# Mutating a minibinder against a carboxymuconolactone decarboxylase family protein

The target is a carboxymuconolactone decarboxylase family protein from Bacillota.

Target sequence: MKEVMNMSEKTRLENGQETLAQVDGEAAANVMHSLADIAPDVGKYILEFAFSDIYNRPGLDLKQREMITVTALLIQGDTADQLQVHLNGALNVGLTKTEVVETMIHCIPYIGFPRVLNGLTVARHVFETR

Starting binder: MSSKSLFSKEFQISYARSAYRLSAKYGKNENSIKILKAAIKILKAGDPDNPKLLETLSAAQAVADILSKEEVDQEALRAALERFKEAIMRLR

Folding the sequences together gives this model.
């Protein structure tokens, strides 16, 4: 096998790694560590499908994508760990704390207070650690 | 059985390649620093008995240290990036 490496060509895995670094590069390594012993391929699927195939589609920028992701996780519920990652991601890609809070408030008429109150608790923790 | 590595060598190579690519293309850049930090964490969890992996980790750390400075020494950066590239190529 050749030792020659084409450093300019990117795999889907590498595209995902680079996109996730923009969103939450510190959390990326933690997520991969948490999956490594039980389901390492799930980490690969997250990188290749979510953060390469979907996140790199034209038509929406990262701020728009993080707002949608936060909304989807908030609606789904029982997603505190993932919501924390993406709240950090939302701030990292340029959403303000006000925009994050208003995104959650906007969901109240559609999903009720309990899920939003839970989400705001996660947001408080994220804001306090920045 | 003691765990030698949490990650496959292929996964570690891909993270090192991504960190090299962004650092070489953009230099001191927020995303370059973020991906270097991620790659270093991934490499640190590697097989401690693999000297090629340890060299790649050391080379990645050297690039990160140079890029963390307020004033980046461009000659040092160029040398560290070349060392990092060579380490990645040998890790395969």
């Amino acid at each position: 096998m050749k030792e020659v490496m084409n450093m300019s060509e990117k795999t889907r895995l590498e595209n995902g790694q680079e996109t996730l670094a923009q969103v939450d590069g510190e959390a990326a390594a933690n997520v991969m560590h948490s999956l490594a012993d039980i389901a390492p391929d799930v980490g690969k699927y997250i990188l290749e499908f979510a953060f390469s195939d979907i996140y790199n589609r034209p038509g929406l920028d990262l701020k728009q994508r993080e707002m949608i992701t936060v909304t989807a996780l908030l609606i789904q519920g029982d997603t505190a760990d993932q919501l924390q990652v993406h709240l950090n991601g939302a701030l990292n890609v340029g959403l303000t704390k006000t925009e994050v809070v208003e995104t959650m408030i906007h969901c109240i008429p559609y999903i009720g207070f309990p899920r939003v109150l839970n989400g705001l608790t996660v947001a408080r923790h994220v804001f306090e650690t920045r | 059985m003691s765990s030698k590595s949490l990650f496959s060598k292929e996964f570690q190579i891909s993270y090192a390649r991504s960190a090299y690519r962004l650092s070489a293309k953009y230099g001191k850049n927020e995303n370059s620093i973020k991906i270097l930090k991620a790659a270093i964490k991934i490499l640190k969890a590697g097989d401690p008995d693999n000297p090629k992996l340890l060299e790649t980790l050391s080379a990645a750390q050297a690039v990160a240290d140079i890029l963390s400075k307020e004033e980046v020494d461009q000659e040092a950066l160029r040398a560290a990036l070349e060392r990092f590239k060579e380490a990645i190529m040998r890790l395969r």

All structures and binding outcomes here are computed predictions, not measurements.

## The target's N-terminal loop and the helix beyond it

I88M: probably a worse binder than the starting design, our initial baseline. Ile88, on binder helix 4, only grazes target Met5 and Met7. Methionine keeps the position hydrophobic but trades a compact, branched side chain for a flexible one. The variant has no reliable placement on the target, and such light original contacts do not explain why. Ile88 stays.

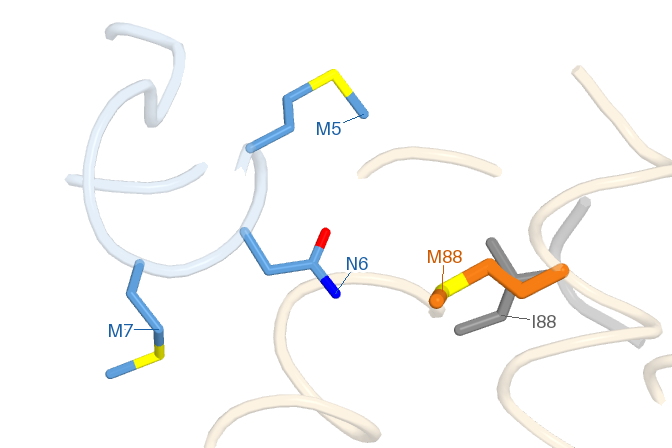
I88M beside target Met5, Asn6 and Met7, with the old side chain in gray, the new one in orange and target residues in blue. The close-ups each come from a single predicted structure, whose polar contacts are dashed; the description keeps to bonds found in a majority of the models.

The predicted effect of F11Y+Y20F on binding, judged against the baseline, is a reduction. Both positions are on binder helix 1, where Phe11 nestles among target Leu13, Met32 and Leu47, and Tyr20 rests against target Met7. The variant's pose is uncertain. Adding a hydroxyl in the greasy surroundings of position 11 could be costly, but removing one from position 20 may matter too, so neither mutation can be singled out. Both are dropped.

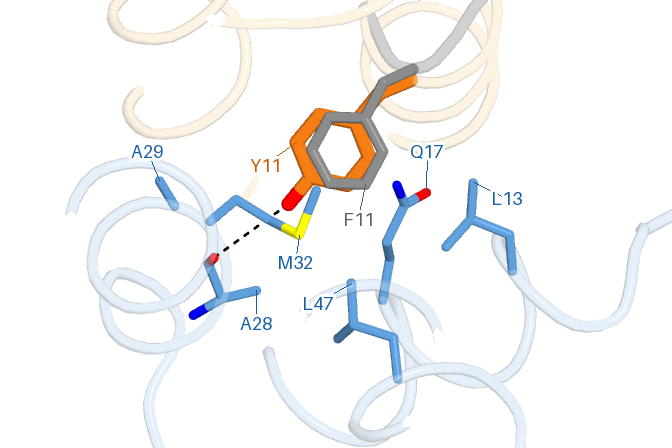
F11Y among target residues that include Leu13, Met32 and Leu47.

With R17K, predicted binding weakens. Arg17, on binder helix 1, forms a salt bridge with target Glu14, hydrogen bonds to the target backbone at Asn6 and Glu9, and lies along Met5 and Met7. Lysine keeps the positive charge, yet no dependable complex emerges. Charge alone is apparently insufficient: arginine's flat guanidinium group can reach several acceptors in a geometry that a single amine struggles to copy. Arg17 is retained.

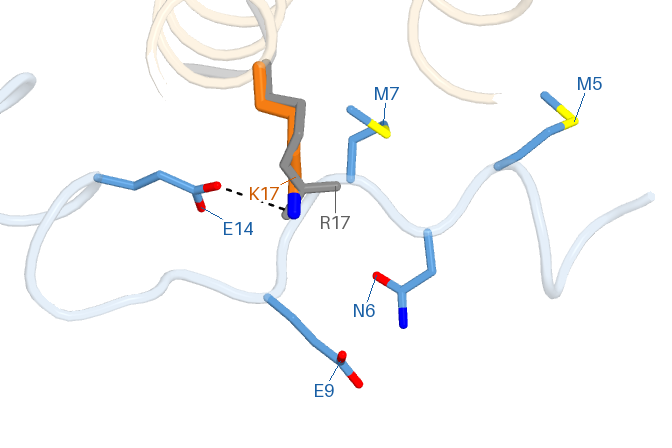
R17K with target Met5, Asn6, Met7, Glu9 and Glu14.

S18A+R92H: probably a neutral change. Ser18, on binder helix 1, hydrogen bonds to target Gln17 and touches Glu18, whereas alanine has no hydroxyl and merely brushes those residues and Glu14. At the binder's C terminus, His92 leans on target Met5 as Arg92 does. The serine hydrogen bond looks dispensable, unless the mutations offset each other. Neither is carried forward.

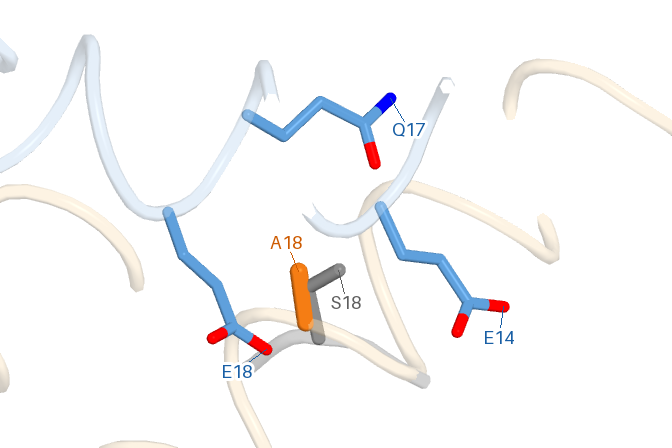
S18A facing target Glu14, Gln17 and Glu18.

The computed effect of I35L+K37A on binding is about neutral. On binder helix 2, Ile35 contacts target Gln17 and Ala21, while its isomer leucine keeps only Ala21. Binder Lys37 just reaches target Glu26, and alanine there makes no consistent contact. Binder Lys41 also comes away from target Ala29. These losses seem to cost little, and the baseline is unchanged.

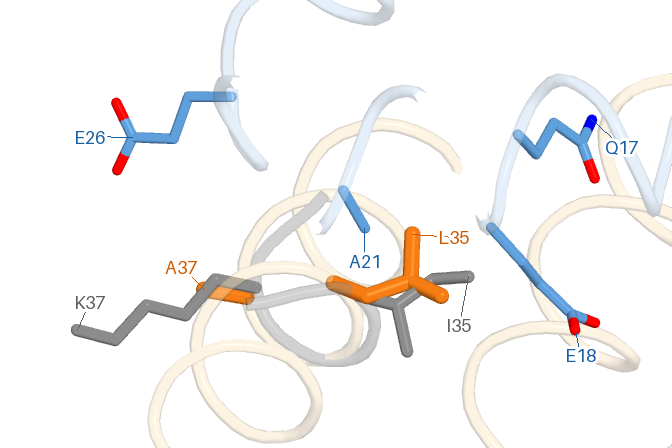
I35L+K37A with target Gln17, Glu18, Ala21 and Glu26.

With R17Q, modelled binding weakens sharply. Glutamine can still donate hydrogen bonds, but it is shorter than arginine and uncharged, so it cannot replace the salt bridge to target Glu14 and may not reach the backbone of Asn6 and Glu9. The variant cannot be placed with confidence and is discarded. Since it fares worse than lysine, both charge and shape probably count at binder position 17.

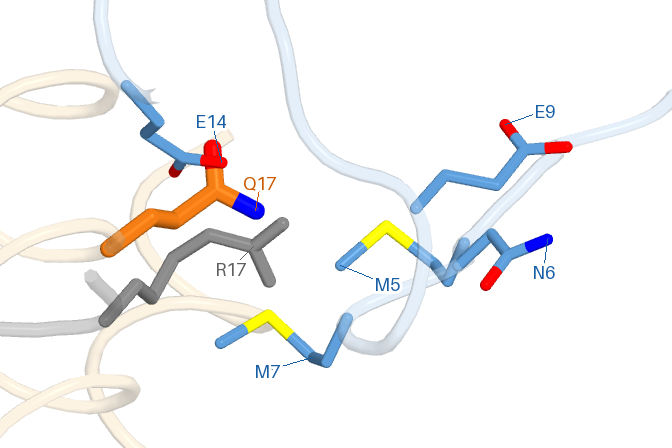
R17Q near target Glu14 and loop residues Met5, Asn6, Met7 and Glu9.

S18N: likely a worse binder. Asparagine is polar like serine, but it brings a bulkier amide to the spot facing target Gln17 and Glu18, and no clear binding mode results. Alanine appears to be tolerated here, so I read this as crowding more than as the loss of serine's hydrogen bond. The binder keeps Ser18.

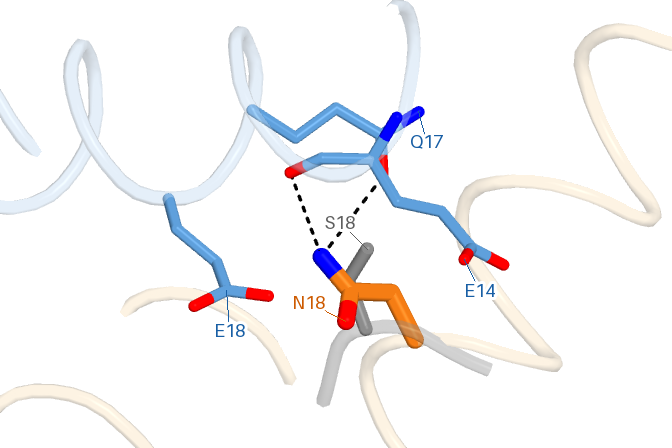
S18N alongside target Glu14, Gln17 and Glu18.

## The binder's N-terminal loop and helix 1

The expected effect of L6R on binding, relative to the baseline, is a reduction. Leu6 sits in the binder's N-terminal loop and makes a hydrophobic contact with target Ala36. A long, charged side chain may be a poor match for that small nonpolar spot, though without a trustworthy pose this remains an inference. The mutation is not kept.

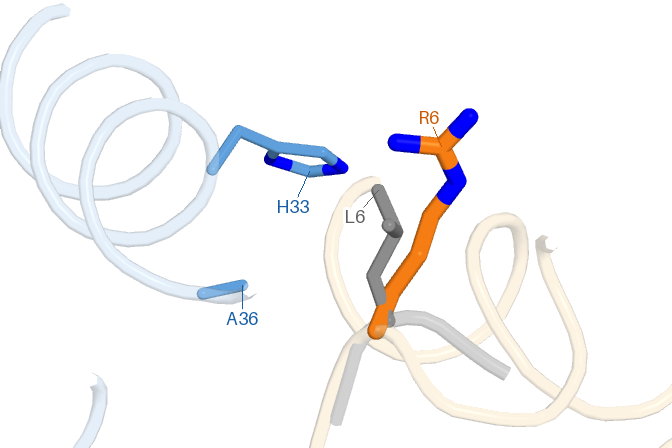
L6R near target His33 and Ala36, with the variant laid onto the baseline's pose.

With F7Y+R21M, predicted binding falls steeply. Binder Phe7, in the same loop, lies against target Met32, His33 and Ala36. Arg21, on binder helix 1, forms salt bridges with target Glu14 and Glu18, hydrogen bonds to the backbone of Met7 and Glu9, and touches Lys10. Methionine cannot supply that polar network, which makes it a plausible culprit. However, the variant's pose is unresolved, and the new hydroxyl at position 7 could contribute. Both mutations are left behind.

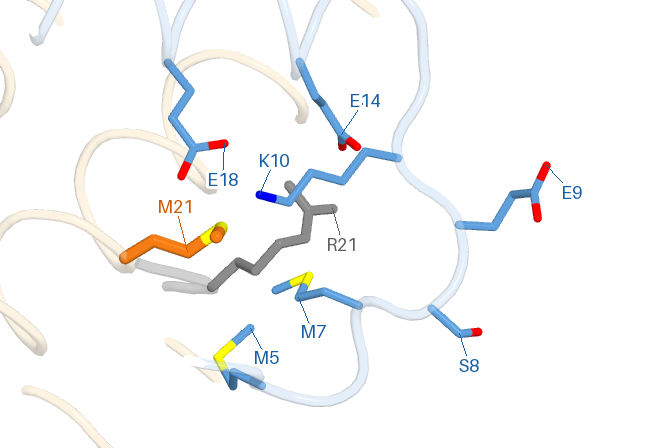
R21M with target Glu14, Glu18 and nearby loop residues, including Met7, Glu9 and Lys10.

R21W: probably a worse binder. Tryptophan offers a large surface and an indole NH, but no positive charge for target Glu14 and Glu18, and its rigid ring is unlikely to meet the loop backbone as arginine does. Again there is no convincing placement. Replacing binder Arg21 is therefore enough by itself to hurt the prediction, and the starting design remains the baseline.

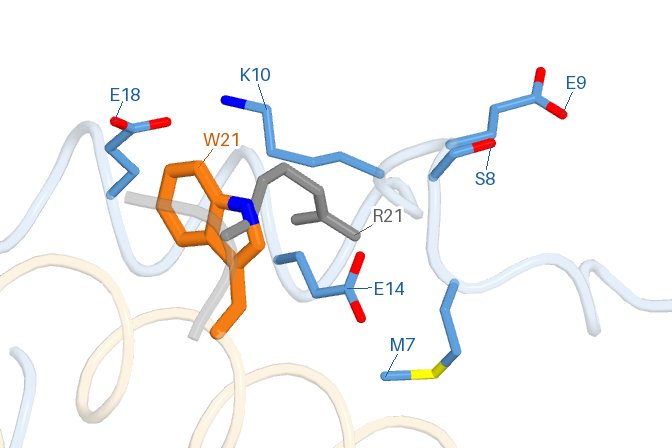
R21W beside target Met7 through Lys10, Glu14 and Glu18.

## The target surface from Gln17 to Ala29

The predicted effect of Y15L on binding is a large improvement. Tyr15, on binder helix 1, rests against target Gln17, and leucine preserves that contact. The differences appear elsewhere. Binder Glu10 now touches target Leu13 and forms a salt bridge with Lys44, although it also approaches the similarly charged Glu48. Binder Phe11 loses target Leu13 and Leu47, and binder Asn31 loses target Gln22.

This mixed exchange does not clearly account for so large a gain. Possibly the smaller, wholly nonpolar leucine lets the helix settle more comfortably than a bulky phenol does. The Y15L variant becomes the baseline.

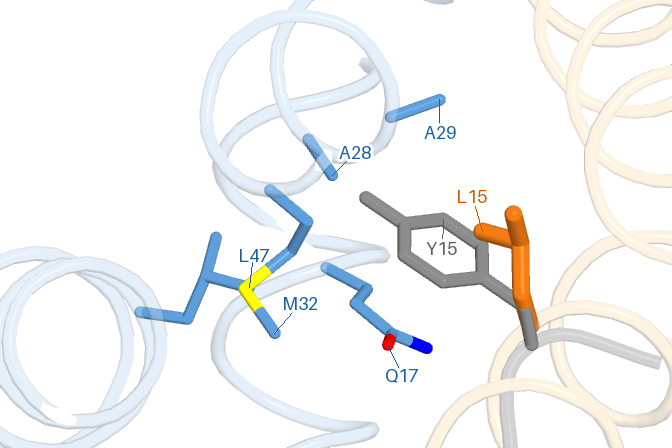
Y15L with target Gln17, Ala28, Ala29, Met32 and Leu47.

With I35F, computed binding improves greatly. In the new baseline, binder Ile35 has only a backbone-to-backbone hydrogen bond with target Gly25. Phenylalanine spreads across target Gln17, Ala21, Gly25, Ala28 and Ala29. Glycine and alanines leave a shallow, open surface, which a broad ring can plausibly cover better than isoleucine or the leucine tried earlier.

Other contacts shift as well. Binder Ser14 gains a hydrogen bond to target Glu14, and binder Leu22 and Ile42 meet target Ala21 and Asn30, respectively. Binder Glu10 gives up its newly acquired contacts, suggesting that its salt bridge is not essential. I35F joins Y15L in the baseline.

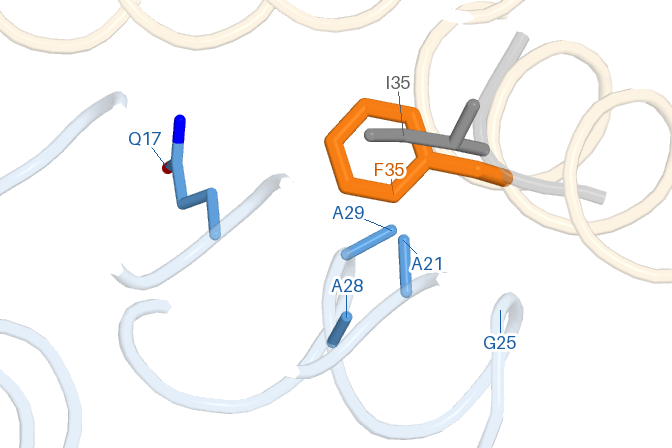
I35F with target Gln17, Ala21, Gly25, Ala28 and Ala29.

## The binder's termini and the target's loops

L6G+R92Q: probably a better binder. Glycine gives up binder Leu6's packing against target Ala36 and only skims Met32 and Ala36. Binder Arg92 has no persistent contact in this baseline, whereas Gln92 lies against target Val4 and hydrogen bonds to the backbone of Met5. Binder Met89 also picks up target Met7, while binder Arg21 now sits near the positive charge of target Lys10.

A closer fit to the target's N-terminal loop is a reasonable explanation, but glycine's small size and flexibility could help too. Neither mutation is tested alone, and both enter the baseline.

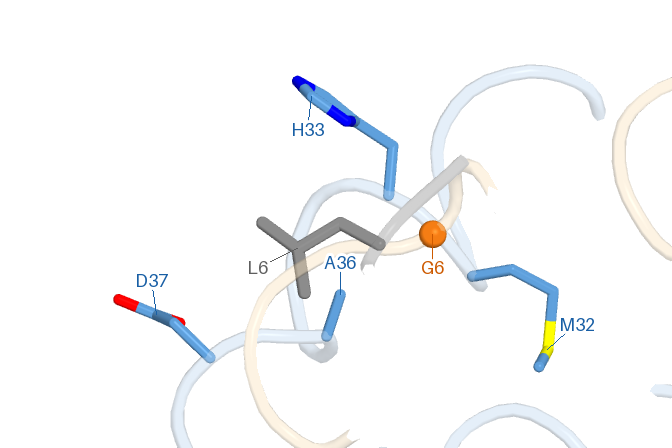
L6G near target Met32, His33, Ala36 and Asp37.

The modelled effect of K34A on binding, judged against this baseline, is neutral. Lys34, on binder helix 2, makes glancing contact with target Gly25 and Glu26. Alanine settles against Gly25, and binder Asn31 gains a hydrogen bond to target Asn92. The lysine's charge seems to matter little, and the added contacts bring no clear benefit, so the mutation is not adopted.

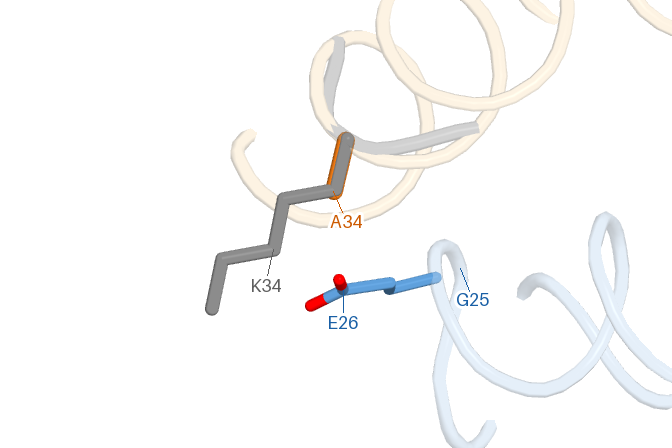
K34A next to target Gly25 and Glu26.

With M1Q, predicted binding holds steady. Met1, at the tip of the binder's N-terminal loop, hardly reaches target Pro40, and glutamine finds no lasting partner. That fits a position on the fringe of the interface, where a nonpolar or polar side chain makes little difference. Met1 stays.

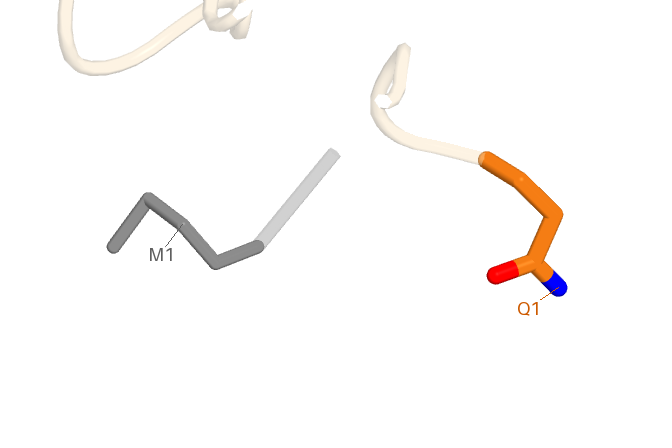
M1Q with the baseline binder laid onto the variant's pose, and no target residue close enough to draw.

R21K: probably a worse binder. Lysine keeps much of what binder Arg21 does, including the hydrogen bonds to the target backbone at Met7 and Glu9 and the salt bridge with Glu14. It still touches target Glu18 but no longer forms a salt bridge with it, and it trades contact with Lys10 for packing against Met7. Binder Ser18 also loses its hydrogen bond and packing with target Glu18, leaning on Gln17, and binder Ser14 loses a backbone hydrogen bond to target Gln17.

Arginine's wider head group probably matters because it spans Glu14 and Glu18 together, which appears to outweigh any repulsion from target Lys10. Arg21 is kept.

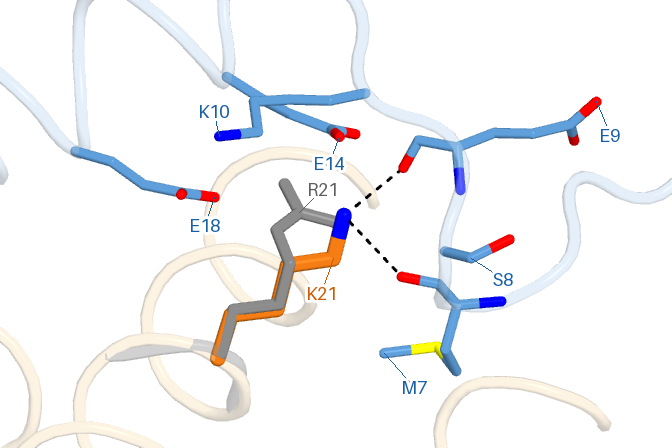
R21K with target Met7, Ser8, Glu9, Lys10, Glu14 and Glu18.

## The whole interface

The best design carries L6G+Y15L+I35F+R92Q. It is predicted to bind far better than the start, with a confidently modelled interface.

Final binder: MSSKSGFSKEFQISLARSAYRLSAKYGKNENSIKFLKAAIKILKAGDPDNPKLLETLSAAQAVADILSKEEVDQEALRAALERFKEAIMRLQ

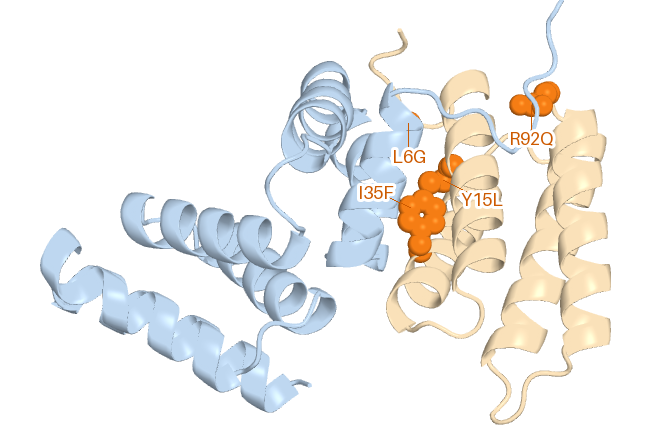
The final complex, with the target in pale blue, the binder in pale orange and side chains that differ from the start as orange spheres.

Against this target, the predictions favor arginine at binder positions 17 and 21, where together they link target Glu14 and Glu18 to the backbone of the target's N-terminal loop. They also favor leucine over tyrosine at position 15, which ends up against target Ala29, and phenylalanine at position 35, over the small residues around target Gly25. Those mutations give the largest predicted gains.

Around that core, the favored design has a small residue at position 18 and retains Phe7 against target His33, Phe11 against target Leu13 and Met32, and Tyr20 and Ile88 against target Met7, although those aromatics are only tested in paired mutations. Binder Gly6 and Gln92 are favored as a pair.

The predictions argue against replacing either helix 1 arginine, even with lysine, and against asparagine at position 18, arginine at 6 or methionine at 88. The substitutions tried at peripheral positions 1, 34 and 37 offer no evident gain.